The target was a response regulator receiver protein from Sulfitobacter.

Target sequence: MRSRSKPSGTCLIIEDSEFDRERLTRIIGKSQHDMQVELAPTLRSARATLSRQRITLILLDNNLPDGLGANFALELANDPKLAQIPVILVSDWPSPFMWEKAQSAGVAFVLSKTEFDSRYVHAVMSLMTTVPRNGAQPTIN

Starting minibinder: QISESERKELRKQLRAIASYLIRFIRMLFRLIRINGPNISPDIIEVFKPQFAKIIKFIKEIEKKLQ

A model of the two together, with the target as the first chain:
């Protein structure tokens, strides 16, 4: 059995549905980036995870038992230690209010759960790969 | 027929979505600049349907404002 040698990141999946957490985990597992997966069923548990370990990508459902994911994305954007973590906001139906918050929070993509697949992971991680010597920066905003 | 309060909310939403579209375009150009001619077609292919979705929402809001 061959293990992967590339440095792995960690994807935090914030989603209260066990079925959707498993589905999103499989999509991350199929990506080319060999990321470990951390699961948070609530915003409270997501905050606890973020305080304890480094996260390289956040998949964020908007409807959570303890608040709106879009509001949490703003919270992340206002925290200098966490603002650099790319966020993909996943919602079954994006609303105009969610677009306003997504713009303010600088999230990379706003997707339905049926739209999300490994191609979006690849697009976001491509922004994060290399900083050219001429000063271009790997940011999502 | 919609109220003036509803019109104000729809205009706010329209400005927000338009601003997101502009940022989304800038993100695509940054990806192209970083990756150059070797950019993966998969990256381009995810942006096309997302542009269409954003434009559809803009048109839906404009229709409500007419």
């Amino acid at each position: 059995m061959r293990s992967r040698s590339k440095p792995s990141g960690t994807c935090l999946i914030i989603e209260d549905s066990e079925f959707d957490r498993e589905r999103l985990t499989r999509i991350i597992g199929k990506s080319q980036h060999d990321m470990q997966v951390e699961l948070a069923p609530t915003l409270r548990s997501a905050r606890a995870t973020l305080s304890r370990q480094r996260i390289t990508l956040i998949l964020l459902d908007n409807n959570l038992p303890d608040g709106l994911g879009a509001n949490f994305a703003l919270e992340l954007a206002n925290d200098p230690k966490l603002a650099q973590i790319p966020v993909i906001l996943v919602s079954d139906w994006p609303s105009p209010f969610m677009w306003e918050k997504a713009q303010s929070a600088g999230v990379a993509f706003v997707l339905s759960k049926t739209e999300f697949d490994s191609r979006y992971v690849h697009a976001v991680m491509s922004l994060m790969t290399t900083v050219p010597r001429n000063g271009a920066q790997p940011t999502i905003n | 027929q919609i109220s003036e309060s509803e019109r104000k909310e729809l205009r706010k939403q329209l400005r927000a979505i338009a601003s997101y579209l502009i940022r989304f375009i800038r993100m695509l150009f940054r990806l192209i600049r970083i990756n150059g001619p070797n950019i993966s077609p998969d990256i381009i292919e995810v942006f096309k349907p997302q542009f269409a979705k954003i434009i559809k929402f803009i048109k839906e809001i404009e229709k409500k404002l007419q």

Everything said here about structures and binding outcomes was predicted by computer, and none of it was measured.

## Step 1: K12Y, S19Q, M27E

Given K12Y, S19Q and M27E, the model expected far weaker binding, so the starting design remained the current lead. On the binder's first helix, Lys12 had formed a salt bridge with target Glu100, Ser19 had touched target Gln103, and Met27 had rested against target Ala108, Phe109 and Leu127. The variant could not be placed reliably. Putting a charge on that hydrophobic patch was a plausible cause, though the salt bridge was given up too.

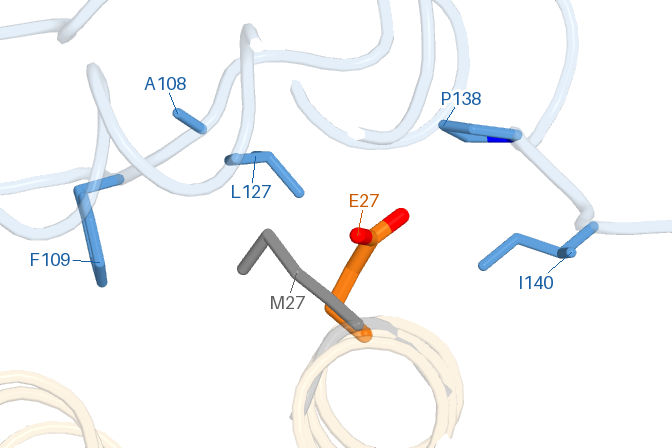
M27E near target Ala108, Phe109 and Leu127, with the old side chain gray, the new one orange and target residues blue. Dashes in these pictures mark polar contacts in a single prediction; the description keeps to bonds found in a majority of the models.

## Step 2: K12R, P49F

Once K12R and P49F were introduced, predicted binding stayed about the same, and neither was kept. Binder Arg12 preserved the positive charge and the salt bridge to target Glu100. On the second helix, Pro49 had only grazed target Tyr120, while Phe49 lay against target Glu115. Elsewhere the binder gained contact with target Thr130 but lost hydrogen bonds to Glu115 and the Ala108 backbone, so the effects may have cancelled.

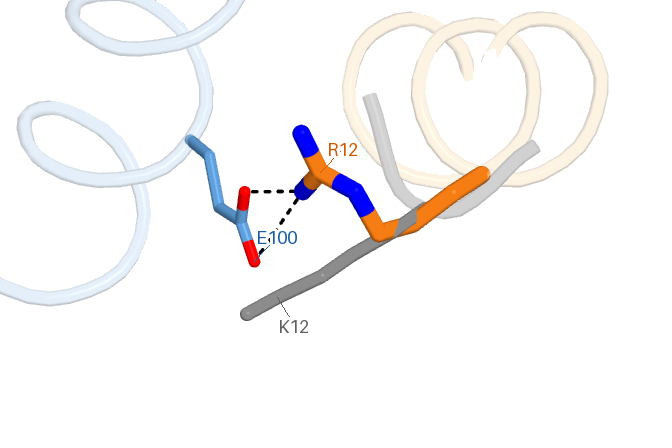
K12R beside target Glu100.

## Step 3: Y20F, I43V, F51I

What Y20F, I43V and F51I did to predicted binding was strengthen it, and this variant became the current lead. Binder Phe20 gave up the tyrosine's hydrogen bond to the target Ala108 backbone, kept its contacts with Trp99 and Gln103, and added Ala102 and Val110. A ring without a hydroxyl may have suited this largely nonpolar site better, although that change was not tested alone. Binder Val43 met target His122 and Ala123 as isoleucine had, and position 51 made no lasting target contact with either side chain.

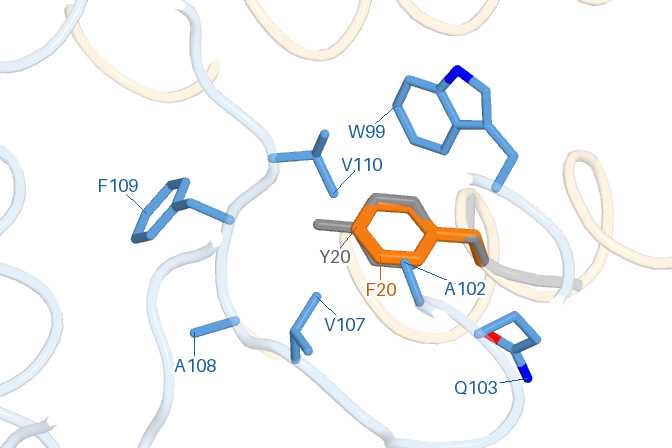
Y20F among target Trp99, Ala102, Gln103 and Val110.

## Step 4: A16L, R23A, F57V

Per the model, A16L, R23A and F57V severely impaired recognition of the target, and they were dropped. No dependable complex emerged. Binder Arg23 had hydrogen-bonded to target Gln103 and the backbone of loop residues Gly106 and Val107, which an alanine side chain cannot do. Valine also offered target Trp99 less surface than Phe57 had, and Leu16 may have crowded target Glu100. Any of these could have contributed.

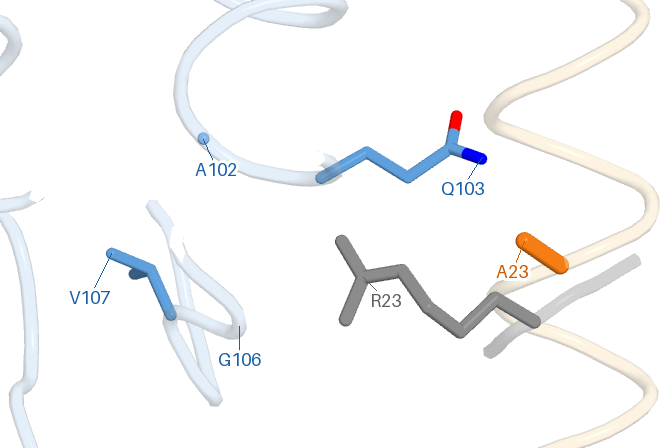
R23A beside target Gln103, Gly106 and Val107.

## Step 5: Q13N, I34V, N35F

Between the Q13N, I34V, N35F variant and the current lead, predicted binding heavily favored the lead, which stayed. Binder Gln13 had contacted target Pro96, while Ile34 and Asn35, at the end of the first helix, had only brushed the area around target Ser126. The variant had no trustworthy placement, and such modest contacts did not explain so large a loss.

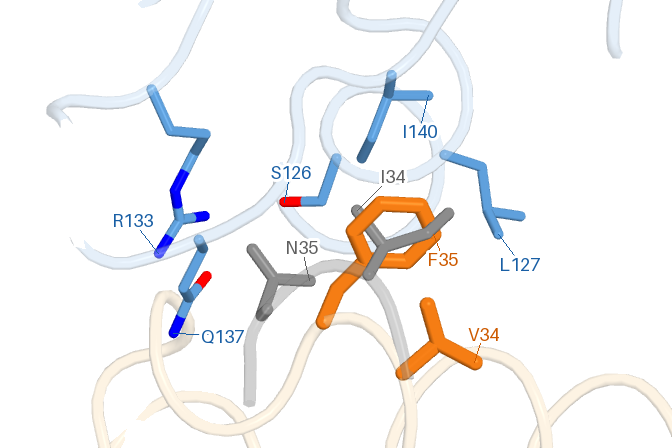
I34V and N35F laid onto the earlier design's pose, near target Ser126 and Leu127.

## Step 6: F24I, K53A, F57E

F24I, K53A and F57E were evaluated together, and the computed verdict on binding was strongly unfavorable, so none was kept. Binder Ile24 still met target Phe109. Ala53, however, lost the lysine's salt bridge to target Glu115 and its hydrogen bond to the Val110 backbone. Glu57 hardly reached target Trp99, where phenylalanine had packed, and binder Gln50 traded its hydrogen bond with target Tyr120 for one with the Val110 backbone. The second helix seemed to have lost both a polar and a hydrophobic anchor.

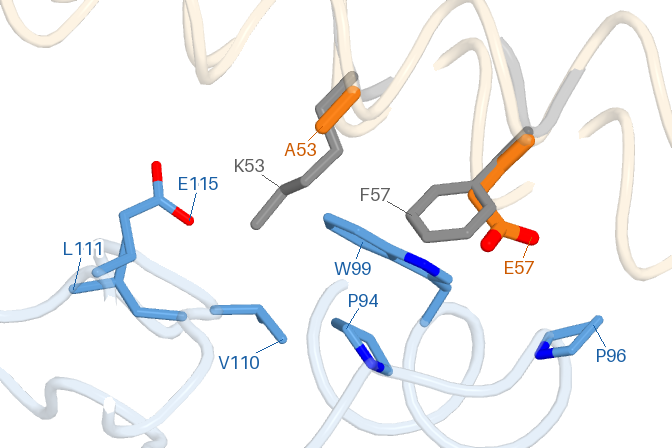
K53A and F57E with target Trp99, Val110 and Glu115.

## Step 7: N35S, S40L

Given N35S and S40L, the model expected greatly diminished binding, and the current lead stood. Binder Asn35 had only skimmed target Ser126, and Ser40, in the loop between the helices, had no consistent partner on the target. The contacts did not explain why the variant lacked a reliable binding position. One possibility was a disturbed turn, since serine often caps the start of a helix and leucine cannot.

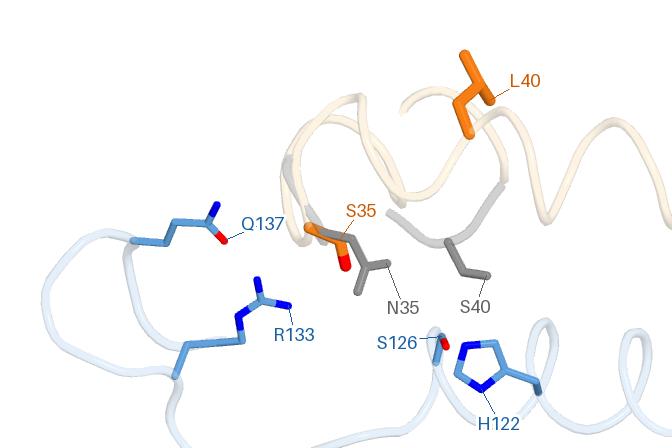
N35S and S40L overlaid on the earlier design's pose, near target His122 and Ser126.

## Step 8: D42E, F47V

Once D42E and F47V were introduced, the predicted interaction weakened sharply, and both were discarded. On the second helix, Asp42 had lain against target Arg119 and Phe47 against target Phe109. The new complex was too uncertain to read. Glutamate preserved the charge, so replacing an aromatic ring with a short, branched side chain was the likelier problem.

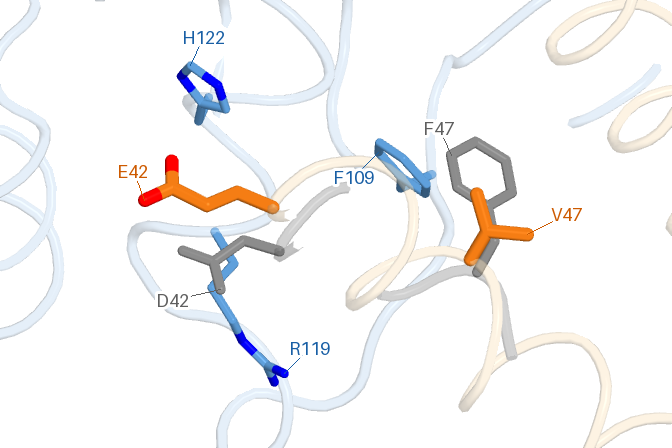
D42E and F47V with target Phe109, Arg119 and His122.

## Step 9: R23W, E45F, F57M

What R23W, E45F and F57M did to modelled binding was weaken it greatly, leaving the current lead in place. The variant found no convincing position on the target. Binder Glu45 had made no stable contact, and Phe57 had leaned on target Trp99. Bulky Trp23 was unlikely to reproduce arginine's hydrogen bonds to target Gln103, Gly106 and Val107, but this step could not separate the three changes.

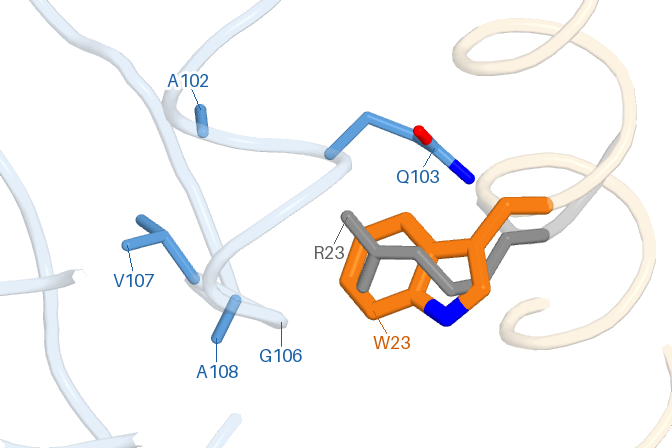
R23W near target Gln103, Gly106 and Val107.

## Step 10: N35E, G36H, V46D

Per the model, N35E, G36H and V46D badly impaired recognition, and the set was rejected. There was no reliable complex to inspect. Binder Val46 had sat against target Arg119 and Tyr120, and partly burying an aspartate there may have been costly despite the nearby positive charge. Binder Asn35 and Gly36 had little or no target contact, though losing a flexible glycine could have strained the loop.

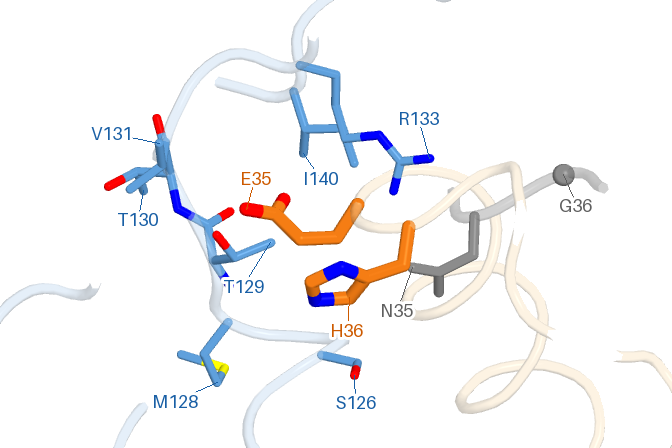
N35E and G36H laid onto the earlier design's pose, near target Ser126 and Thr130.

## Step 11: K12R, Q13E, A16G

With K12R, Q13E and A16G set against the current lead, the predicted advantage went to the variant, which took over. Binder Arg12 retained the salt bridge to target Glu100 and also reached Phe97, while Glu13 contacted target Phe97 in place of Pro96. Gly16 made only glancing contact. Binder Glu9 joined in on target Phe97 and no longer sat close to the like charge of Glu100. Since K12R had brought no gain alongside P49F, the benefit probably depended on the other changes or on the combination.

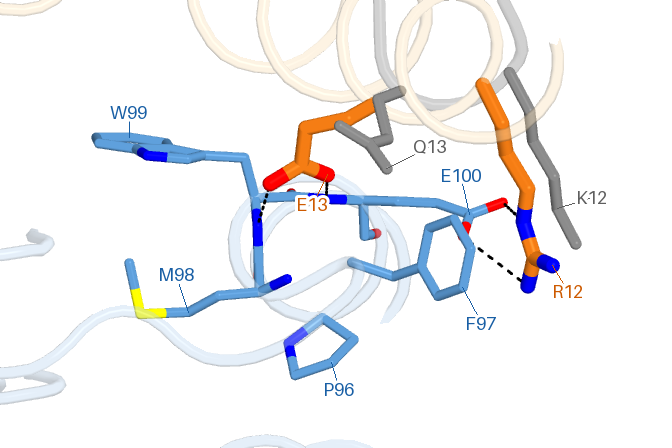
Q13E and K12R with target Pro96, Phe97 and Glu100.

## Step 12: V46E, F57Y

V46E and F57Y were assessed for binding, and the prediction was strongly unfavorable, so neither carried forward. Binder Val46 had been touching target Phe109, Arg119 and Tyr120, and Phe57 had covered target Trp99. The variant's placement was unresolved. As in step 10, an acid at position 46 accompanied a large loss, suggesting a need for a nonpolar side chain, although the tyrosine hydroxyl may also have hurt.

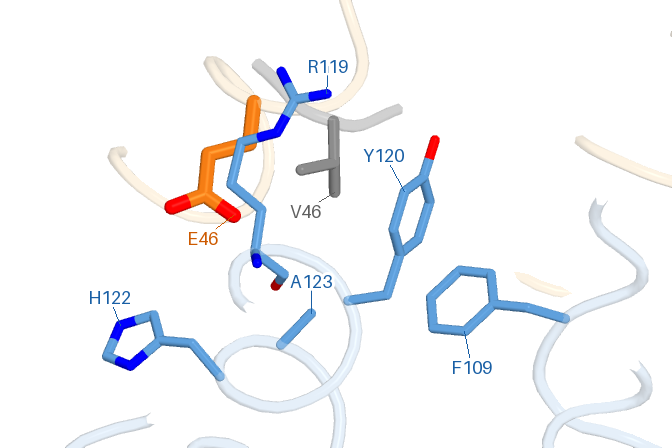
V46E among target Phe109, Arg119 and Tyr120.

## Step 13: E9M, G16Y

Given E9M and G16Y, the model expected diminished binding, and the current lead was retained. Binder Met9 kept the contact with target Phe97. Tyr16 pressed against target Glu100 and Gln103, but binder Arg12 lost its packing against Phe97 and Glu100. The large ring may have made its own contacts at the expense of a neighbor one helical turn away.

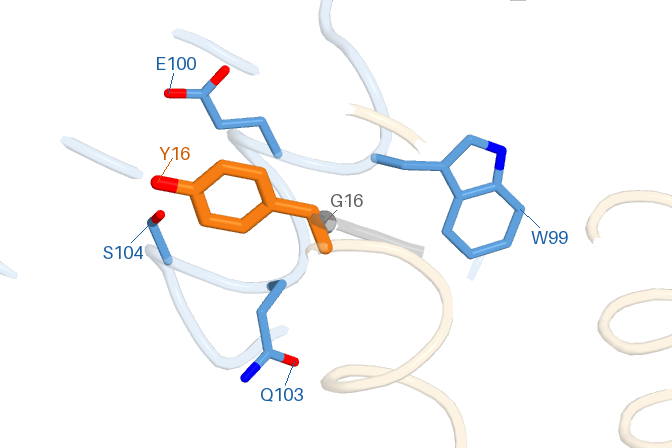
G16Y beside target Trp99, Glu100 and Gln103.

## Step 14: F24L, F57M

Once F24L and F57M were introduced, the predicted interaction strengthened, and the variant became the current lead. Binder Leu24 still met target Phe109, and Met57 still met target Trp99. Binder Phe20 now reached Phe109 too, and Glu13 gained a hydrogen bond to the target Phe97 backbone, while Arg23 lost its bond to target Gln103. Slimmer hydrophobic side chains may have let the helices settle better. The result also suggested that F57M had not been the main problem in step 9.

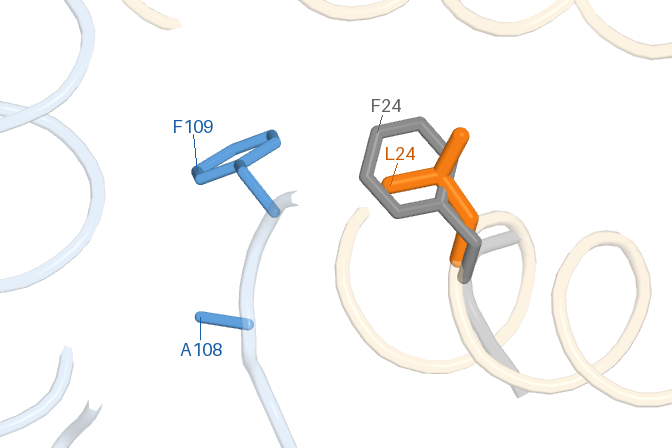
F24L beside target Ala108 and Phe109.

## Step 15: I17Y, K53N

Per the model, I17Y and K53N greatly impaired recognition, and both were dropped. Binder Tyr17 maintained contact with target Trp99, but the shorter, neutral Asn53 lost the links to target Glu115 and the Val110 backbone. Hydrogen bonds from binder Gln50 and Glu13 disappeared as well. Together with step 6, this pointed to the reach and charge of Lys53, though neither step isolated it.

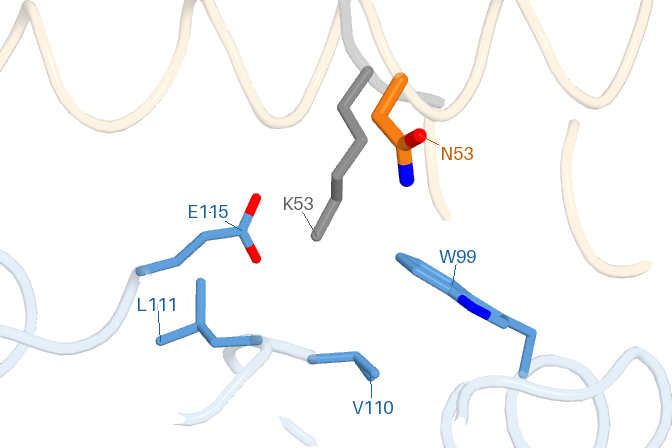
K53N with target Trp99, Val110 and Glu115.

## Step 16: E9V, I34L

E9V and I34L versus the current lead was roughly a tie in predicted binding, so the lead stayed. Binder Val9 touched target Phe97 as glutamate had, and position 34 exchanged target Thr130 for Val131. Both sat at the edges of the interface, where one modest contact could apparently substitute for another.

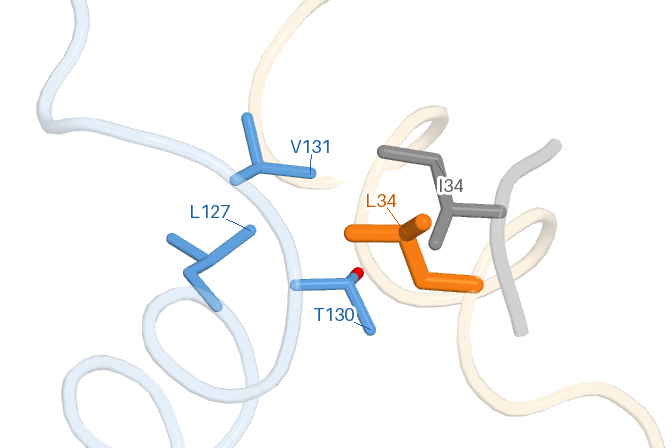
I34L near target Leu127, Thr130 and Val131.

## Step 17: R23L, M27N

R23L and M27N were evaluated, and the computed call on binding was very unfavorable, so they were set aside. Binder Leu23 touched target Ala102 and Val107 but lacked arginine's hydrogen bond to the Val107 backbone. Asn27 bonded to the target Ala108 backbone while giving up methionine's contacts with Phe109 and Leu127. The binder shifted, and its Arg15 replaced Arg12 in the salt bridge to target Glu100. The new polar contacts apparently could not repay the lost anchoring.

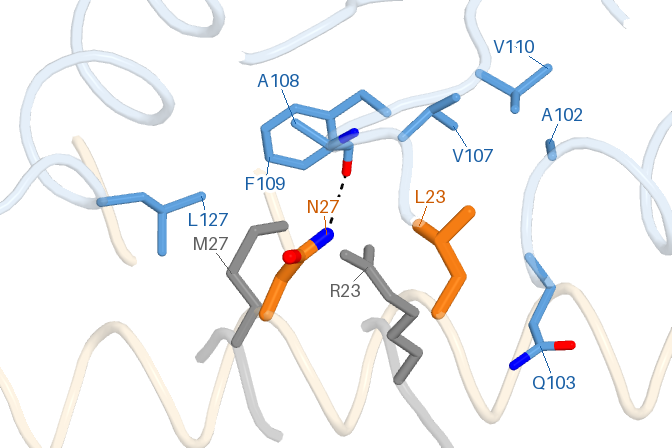
R23L and M27N with target Val107, Ala108, Phe109 and Leu127.

## Step 18: S19D, L31I

Given S19D and L31I, the model expected essentially unaltered binding, and neither was adopted. Binder Asp19 stayed against target Gln103, while Ile31 kept target Leu127 and swapped Ser126 for Ala123. Binder Asn35 gained a hydrogen bond to the target Ser126 backbone, but Val46 lost touch with target Phe109. These small rearrangements seemed to balance out.

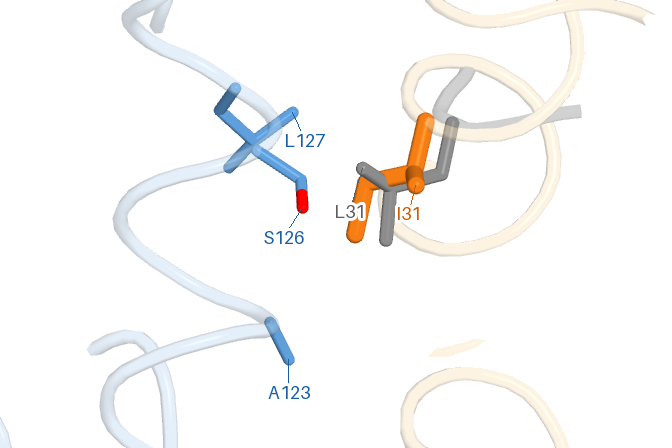
L31I beside target Ala123, Ser126 and Leu127.

## Step 19: R30M, I54F

Once R30M and I54F were introduced, the modelled interaction became far weaker, and the changes were rejected. Binder position 30 moved from target Leu127 to Val131, while Phe54 still contacted target Trp99. Binder Glu13 lost its hold on target Phe97, and Val46 came away from target Phe109. The larger ring at 54 may have pushed other parts of the interface apart, although R30M could also have contributed.

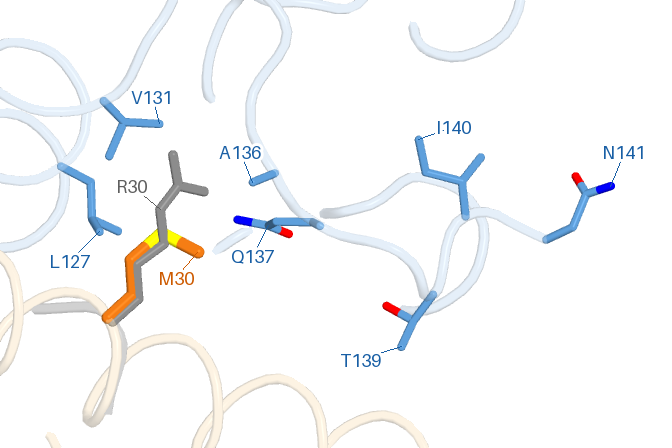
R30M near target Leu127 and Val131.

## The final design and what the target favored

The best design came from step 14 and was predicted to bind far better than the start, with a confidently modelled interface. It carried K12R, Q13E, A16G, Y20F, F24L, I43V, F51I and F57M.

Final sequence: QISESERKELRRELRGIASFLIRLIRMLFRLIRINGPNISPDVIEVFKPQIAKIIKMIKEIEKKLQ

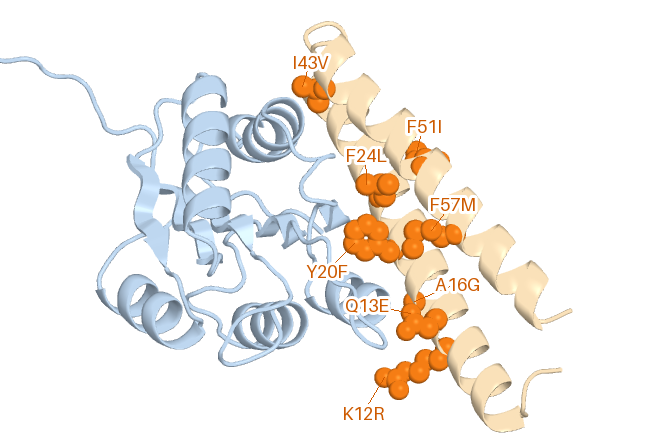
The final complex, with the target pale blue, the binder pale orange and side chains that differ from the start as orange spheres.

The predictions favored a hydrophobic binder face centered on target Trp99 and Phe109. Binder Ile17, Ile54 and Met57 covered Trp99, while Leu24, Met27, Val46 and Phe47 covered Phe109, and Phe20 spanned both. More bulk was not necessarily helpful, since leucine at 24 and methionine at 57 together outperformed two phenylalanines.

Around that core, the predictions favored long polar side chains. Binder Arg12 paired with target Glu100, Arg23 with the target Val107 backbone, Gln50 with target Glu115 and Tyr120, and Lys53 with target Glu115 and the Val110 backbone. Binder Glu13 and a small residue at 16 accompanied better contact with target Phe97. Positions 9, 19, 31 and 49 appeared more tolerant.

Because changes always came in groups, the things to avoid were inferences too. The predictions disfavored variants with polar or acidic residues at binder positions 27 and 46, replacements for Arg23 or Lys53, extra bulk at 16 or 54, valine at 47, or alterations in and beside the loop joining the helices.